Designing a minibinder against holo-[acyl-carrier-protein] synthase

The target is holo-[acyl-carrier-protein] synthase from Desulfomonile tiedjei: MILGIGVDLVPVARMKRVLRSRWADRFVSRVFLPEEIVHCKSAPDPAQSYAARFAAKEAMAKALGTGFTRGVGPGNILVAGSEASRPEIILTGRVSELAKDMQIRSIHVSLSHTQETAAAFVVVETV

Starting binder: QVYVPDSVLSVPGEAMIMIDDGEVYVLLDDSDDDDPDAELLDYEETDDGVTITLEIDGEIRTFYHAF

Here is the predicted structure of the unmutated complex.
């Protein structure tokens, strides 16, 4: 049974502006886990890679119905994936506990992008 | 006085906002200024989203982030 759906669009140019701002390091460390940072820095277009993962984290939070509130933080939503374009979402900390309490069984994510925009779509299923 | 939670809010077509340890960071989509002065004036959560009011370079702006 579908519990929630989330979709998000993130402009790559906005992500580039954040990444070159004086608060870039604070933003990156707050939002992304180390393995995500390693992946994004090695990507052909790092800003696009960051934008896609941020969109996925936002879409996941929307699918939960919380946004980044009520203990749901972007640092607890790992967007894992190989170069084979099969990303998956792994929840940690309090977000993992929330998902267990909600009886979430499956999390589906799809990412897409143009040069200008990253998009993510998340479907959350319960029992 | 109310604690304002640490937050990252993307407002489509308008802004990226981060609140971290009481400090406000914002980028406006309609401005070339990558480092505007911003102060948090109000923060309100509902079941459907967050409304945030900032003073940015002396002007009051309200943003809505939908869940």
């Amino acid at each position: 049974m579908i519990l929630g759906i989330g979709v998000d669009l993130v402009p790559v140019a906005r992500m580039k502006r954040v990444l070159r701002s004086r608060w870039a390091d604070r933003f990156v460390s707050r939002v992304f886990l180390p393995e995500e940072i390693v992946h994004c820095k090695s990507a052909p277009d790092p800003a696009q890679s960051y934008a896609a993962r941020f969109a996925a984290k936002e879409a996941m939070a929307k699918a939960l119905g919380t946004g980044f509130t009520r203990g749901v933080g972007p640092g607890n939503i790992l967007v894992a994936g190989s170069e084979a374009s099969r990303p998956e979402i792994i929840l940690t900390g309090r977000v993992s506990e929330l998902a267990k309490d909600m009886q979430i069984r499956s999390i589906h994510v799809s990412l897409s992008h143009t040069q200008e925009t990253a998009a993510a779509f998340v479907v959350v299923e319960t029992v | 006085q109310v604690y304002v939670p640490d937050s990252v809010l993307s407002v489509p077509g308008e802004a990226m906002i981060m609140i971290d340890d009481g400090e406000v960071y914002v980028l406006l989509d309609d401005s070339d200024d990558d480092d505007p002065d911003a102060e948090l004036l109000d923060y309100e959560e509902t079941d459907d989203g967050v409304t945030i009011t900032l003073e940015i370079d002396g002007e009051i702006r309200t943003f809505y982030h939908a869940f």

All structures and outcomes here are computed predictions, with no binding measurements behind them.

1. What happens to binding with M to D at position 16 and L to Q at position 28? Binder M16, on a strand, rests against target R14, V18 and F54, while L28 hydrogen-bonds through its backbone to target R17. Prediction: binding probably deteriorates sharply, and the starting design remains the running best. The candidate finds no reliable placement on the target. A charge beside nonpolar V18 and F54 is a plausible cause, though the two substitutions cannot be separated.

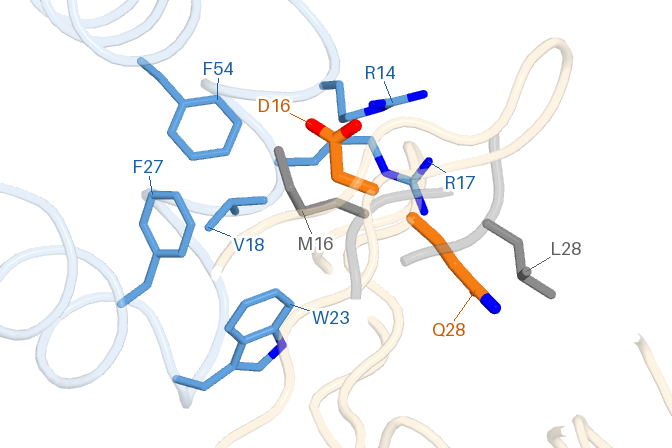
M16D and L28Q overlaid on the earlier pose, with old side chains gray, new ones orange and target residues, including R14, R17, V18 and F54, blue. Only one of the repeated predictions is pictured each time, with dashes for its possible hydrogen bonds; the text goes by what most predictions agree on, which may be fewer bonds.

2. Would D to E at position 34 be preferred over the running best? Binder D34, in a loop, forms a salt bridge with target R17. Prediction: no, neither binds better. E34 makes no lasting contact, and binder I19 loses a backbone hydrogen bond to target R30, suggesting that both links are dispensable.

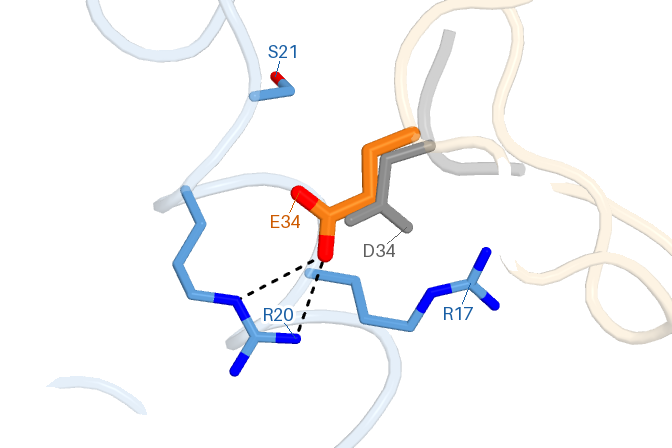
D34E near target R17, R20 and S21.

3. Is binding enhanced by Y to F at position 25? Binder Y25 lies against target W23 and R26 and hydrogen-bonds to R26. Prediction: no, it is essentially unaltered. F25 keeps the ring contacts, while binder D20 and E23 gain polar links to R26 that may offset the missing hydroxyl.

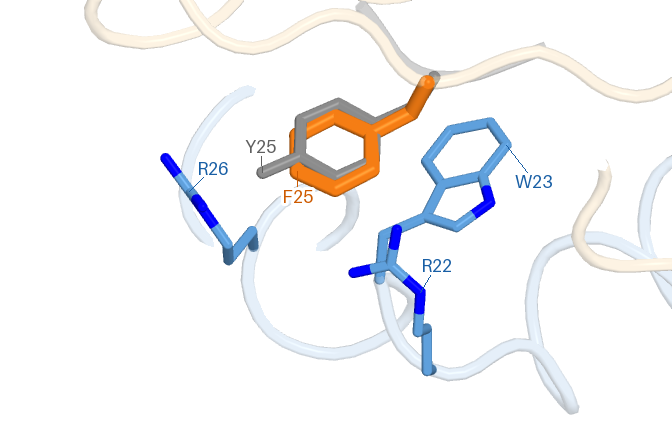
Y25F beside target W23 and R26.

4. Is M to L at position 16, with F to M at position 67, expected to raise or reduce affinity? Binder M16 touches target R14, V18 and F54, and the terminal F67 lies along the target loop at G65, T66, G67 and T69. Prediction: it should raise affinity, and this candidate becomes the running best. L16 meets target V18, F27 and F54, and M67 meets T66, T69 and R70. Leucine may fit the nonpolar patch more snugly, but either substitution could be responsible.

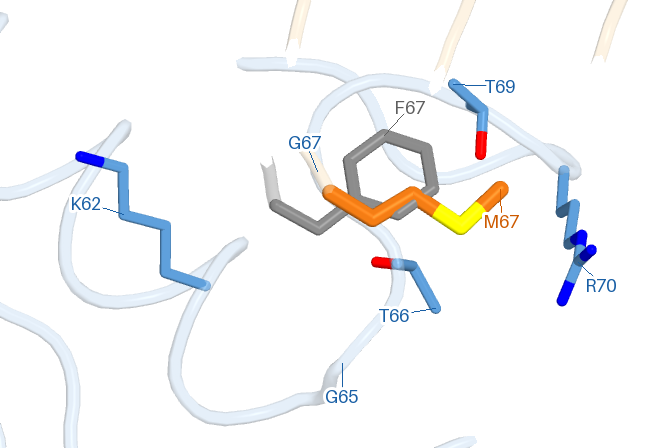
F67M by target T66, G67, T69 and R70.

5. What happens to binding with D to T at position 35? Binder D35, in a loop, pairs with the charge of target R22. Prediction: binding probably stays level. T35 still leans against R22, so a charge seems optional here.

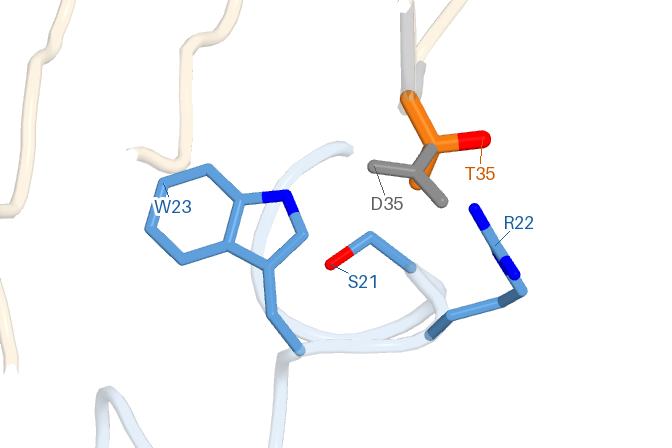
D35T next to target R22.

6. Would L to Y at position 27 be preferred over the running best? Binder L27, on a strand, contacts target R14 and R17. Prediction: no, the running best binds better. Y27 keeps those contacts and adds V18, but the backbone hydrogen bond to R17 passes from binder L28 to D32. The bulky ring may displace the neighboring backbone.

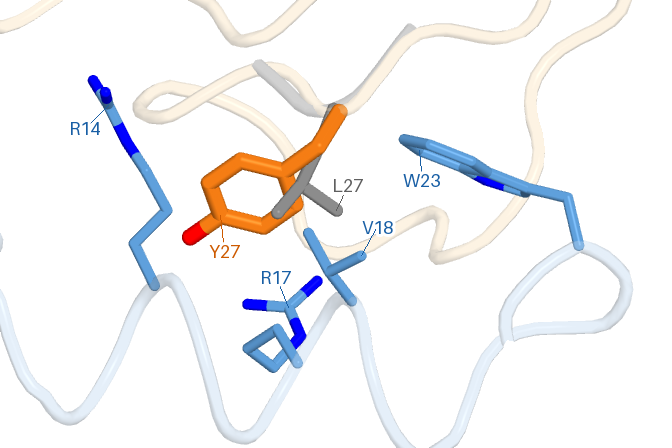
L27Y among target R14, R17, V18 and W23.

7. Is binding enhanced by D to S at position 6? Binder D6, on the first strand, lies against target R30 and forms a salt bridge with it. Prediction: no, it is essentially unaltered. S6 hydrogen-bonds to R30 instead, which apparently serves as well.

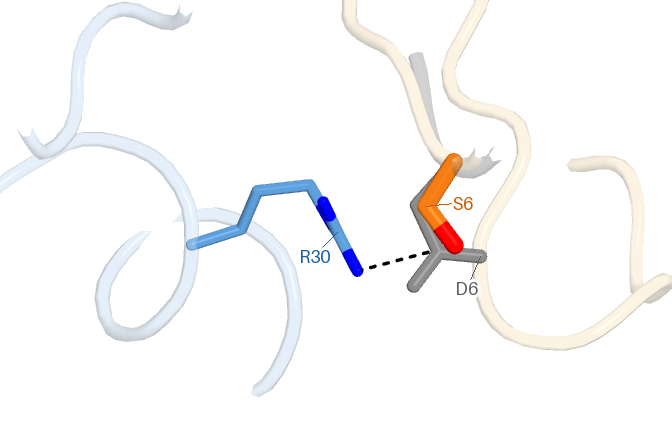
D6S beside target R30.

8. Is E to H at position 45 expected to raise or reduce affinity? Binder E45 only grazes target T69 and R70. Prediction: neither is expected. H45 just brushes T69, so this strand position probably contributes little with either residue.

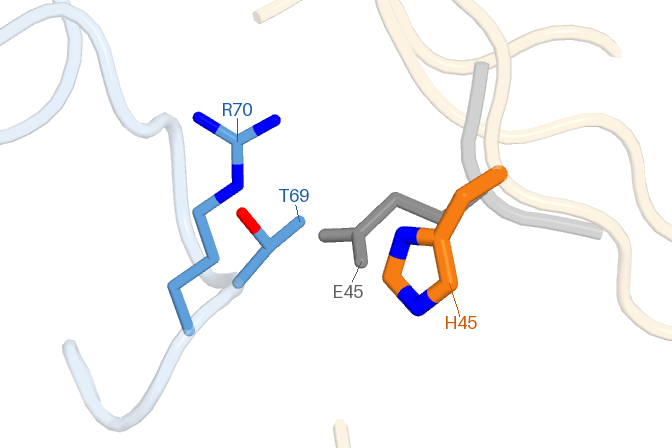
E45H near target T69 and R70.

9. What happens to binding with L to K at position 16? Binder L16 nestles against target V18, F27 and F54. Prediction: binding probably deteriorates sharply. No dependable docked arrangement emerges. Lysine would have to shed water to enter this nonpolar patch, a likely reason for the loss.

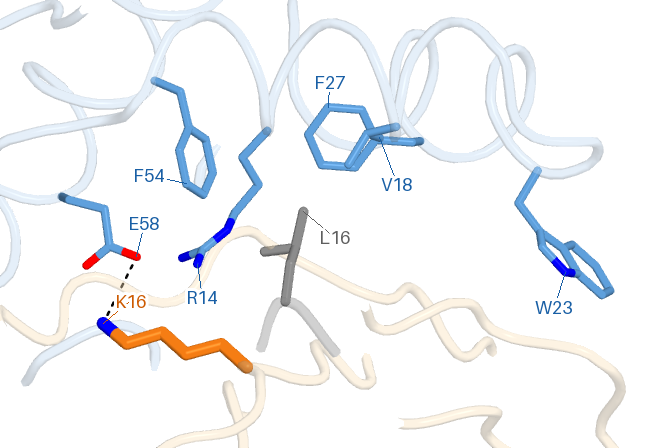
L16K with target V18, W23, F27, F54 and E58.

10. Would L to N at position 16, with L to M at position 27, be preferred over the running best? Binder L16 contacts target V18, F27 and F54, and L27 contacts R14 and R17. Prediction: no, the running best binds far better. N16 only skims target R14, V18 and W23, whereas M27 sits against R17, V18 and W23. The polar asparagine is the likelier cause, although neither substitution is tested alone.

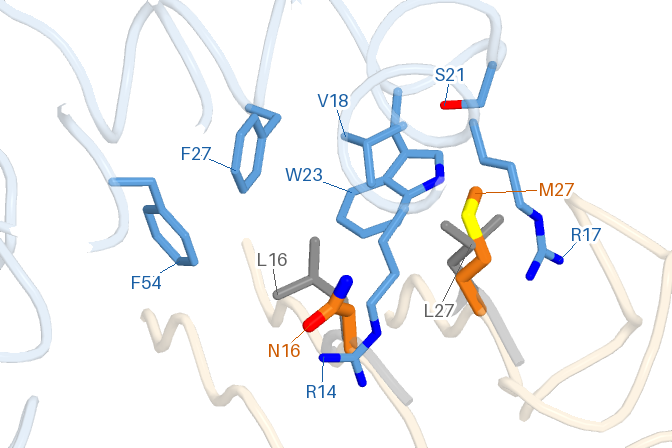
L16N and L27M amid target R17, V18, W23, F27 and F54.

11. Is binding enhanced by L to A at position 16 with V to L at position 50? Binder L16 covers target V18, F27 and F54, while V50 scarcely reaches T69. Prediction: no, it is diminished. A16 touches only target R14, and L50 has no persistent partner. Alanine is probably too short to fill the patch, though L50 may share responsibility.

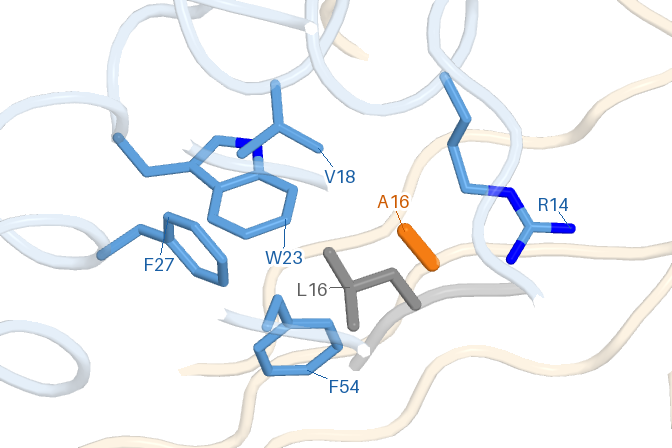
L16A facing target R14, V18, F27 and F54.

12. Is H to K at position 65 expected to raise or reduce affinity? Binder H65, on the last strand, lightly brushes target G67, F68 and T69. Prediction: it should raise affinity, and K65 joins L16 and M67 in the running best. K65 forms a salt bridge with target E58, while binder S10 gains contact with F54 and L16 with R14 and W23. The long, positive side chain seems to reach a partner that histidine misses.

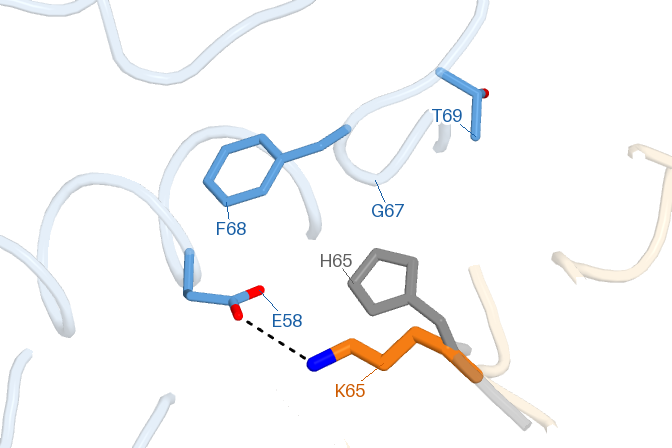
H65K with target E58, G67, F68 and T69.

13. What happens to binding with S to T at position 7? Binder S7, on the first strand, has no consistent target contact. Prediction: binding probably stays level. T7 hydrogen-bonds to the backbone of target F68, and binder D47 gains a salt bridge with R70, but L27 loses touch with W23. These changes may cancel.

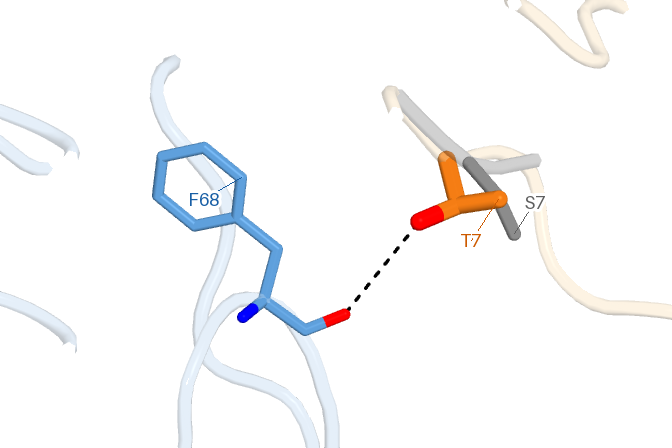
S7T next to target F68.

14. Would D to E at position 34 be preferred over the present running best? Binder D34 now forms salt bridges with target R17 and R20. Prediction: no, again neither binds better. E34 keeps the bridge to R20, rests against R17 and S21, and makes a backbone hydrogen bond to W23. The loop appears to accommodate either acid.

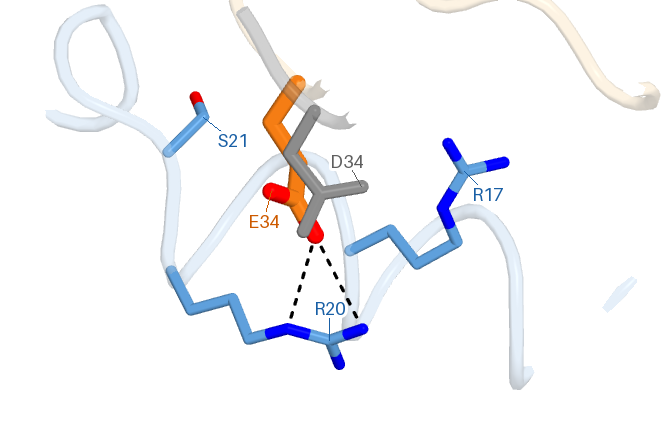
D34E with target R17, R20 and S21.

15. Is binding enhanced by A to E at position 15 with D to L at position 34? Binder A15 hydrogen-bonds through its backbone to target R14, and D34 pairs with R17 and R20. Prediction: no, it is greatly diminished. E15 keeps the backbone bond, and L34 touches target R17, R20 and S21 without pairing their charges. Binder D29 also loses its salt bridge to R14. Disrupted pairing around these arginines may explain the drop, but neither substitution can be singled out.

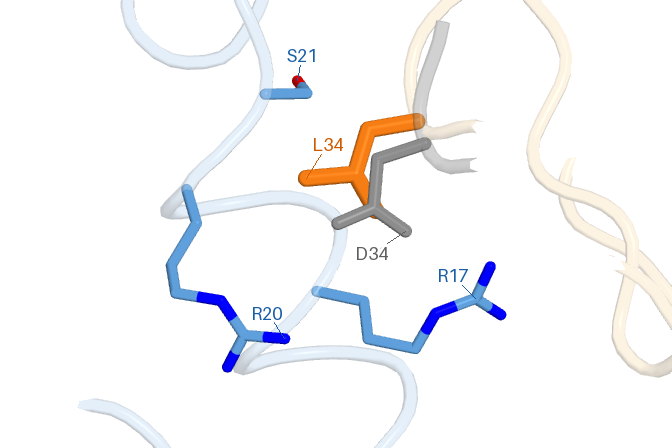
D34L against target R17, R20 and S21.

16. Is L to S at position 27 expected to raise or reduce affinity? In the running best, binder L27 sits against target R17, V18 and W23. Prediction: it should reduce affinity. S27 makes only faint contacts, binder L16 loses V18 and W23, and A15 loses its backbone bond to R14. Since tyrosine also fares worse, the site seems to suit a medium-sized nonpolar side chain.

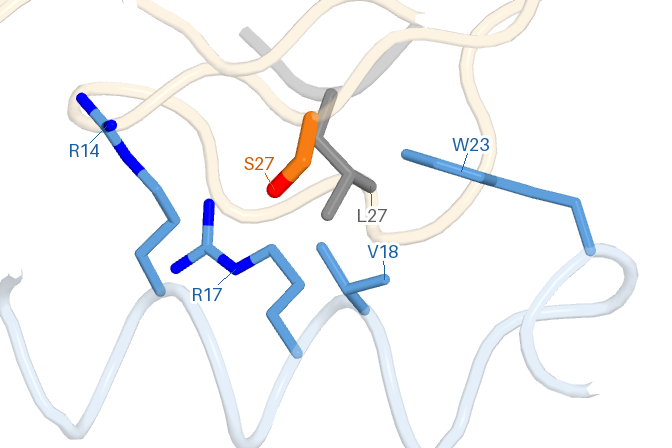
L27S among target R14, R17, V18 and W23.

17. What happens to binding with D to F at position 6? Binder D6 rests against target R30 and pairs with its charge. Prediction: binding probably improves, and this candidate becomes the running best. F6 lies against target R30 and P74, and binder V8 gains contact with F68 and P74. As serine is neutral here, the gain likely comes from added nonpolar contact more than from removing the charge.

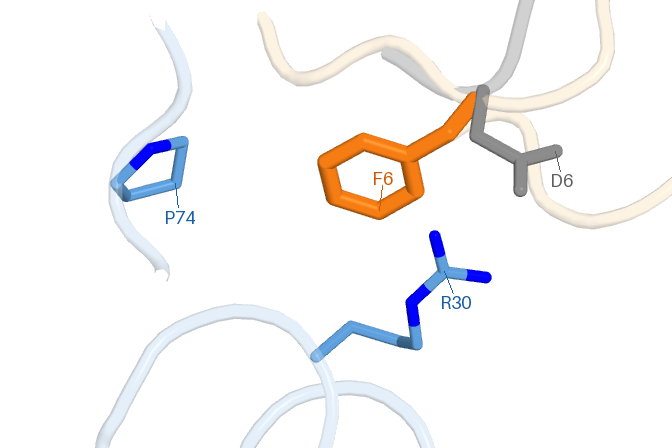
D6F beside target R30 and P74.

The best design overall carries F6, L16, K65 and M67. It has a confidently modelled interface and is predicted to bind far better than the starting design.

Final binder: QVYVPFSVLSVPGEALIMIDDGEVYVLLDDSDDDDPDAELLDYEETDDGVTITLEIDGEIRTFYKAM

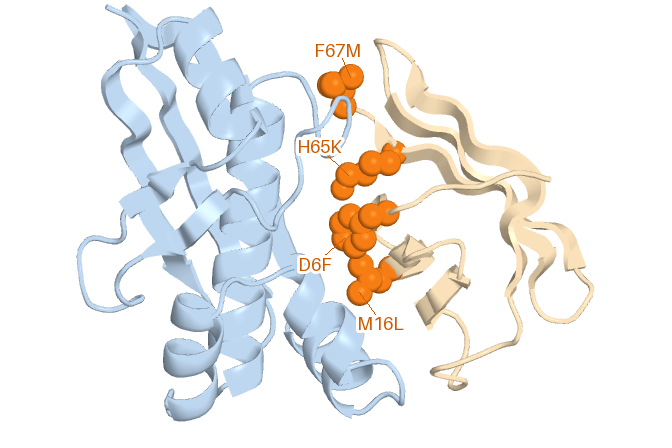
The final complex, with the target pale blue, the binder pale orange and side chains that differ from the start as orange spheres.

The predictions favor a binder that covers the target's nonpolar patch at V18, W23, F27 and F54. Binder position 16 needs a sizeable nonpolar residue such as leucine, and position 27 does best with leucine among those tried. Binder V8, M18 and Y25 extend this cover, though only position 25 is varied, and it accepts phenylalanine too. The predictions also favor phenylalanine at binder position 6, against target R30 and P74, and lysine at position 65, opposite target E58. M67 is carried along without its own contribution being isolated.

Around this core, binder acids D20, D29, D34 and D35 pair with target arginines, although the salt bridges at positions 6 and 35 appear replaceable. The predictions argue against charged, polar or tiny residues at binder position 16, tyrosine or serine at position 27, and the combination of E15 with L34.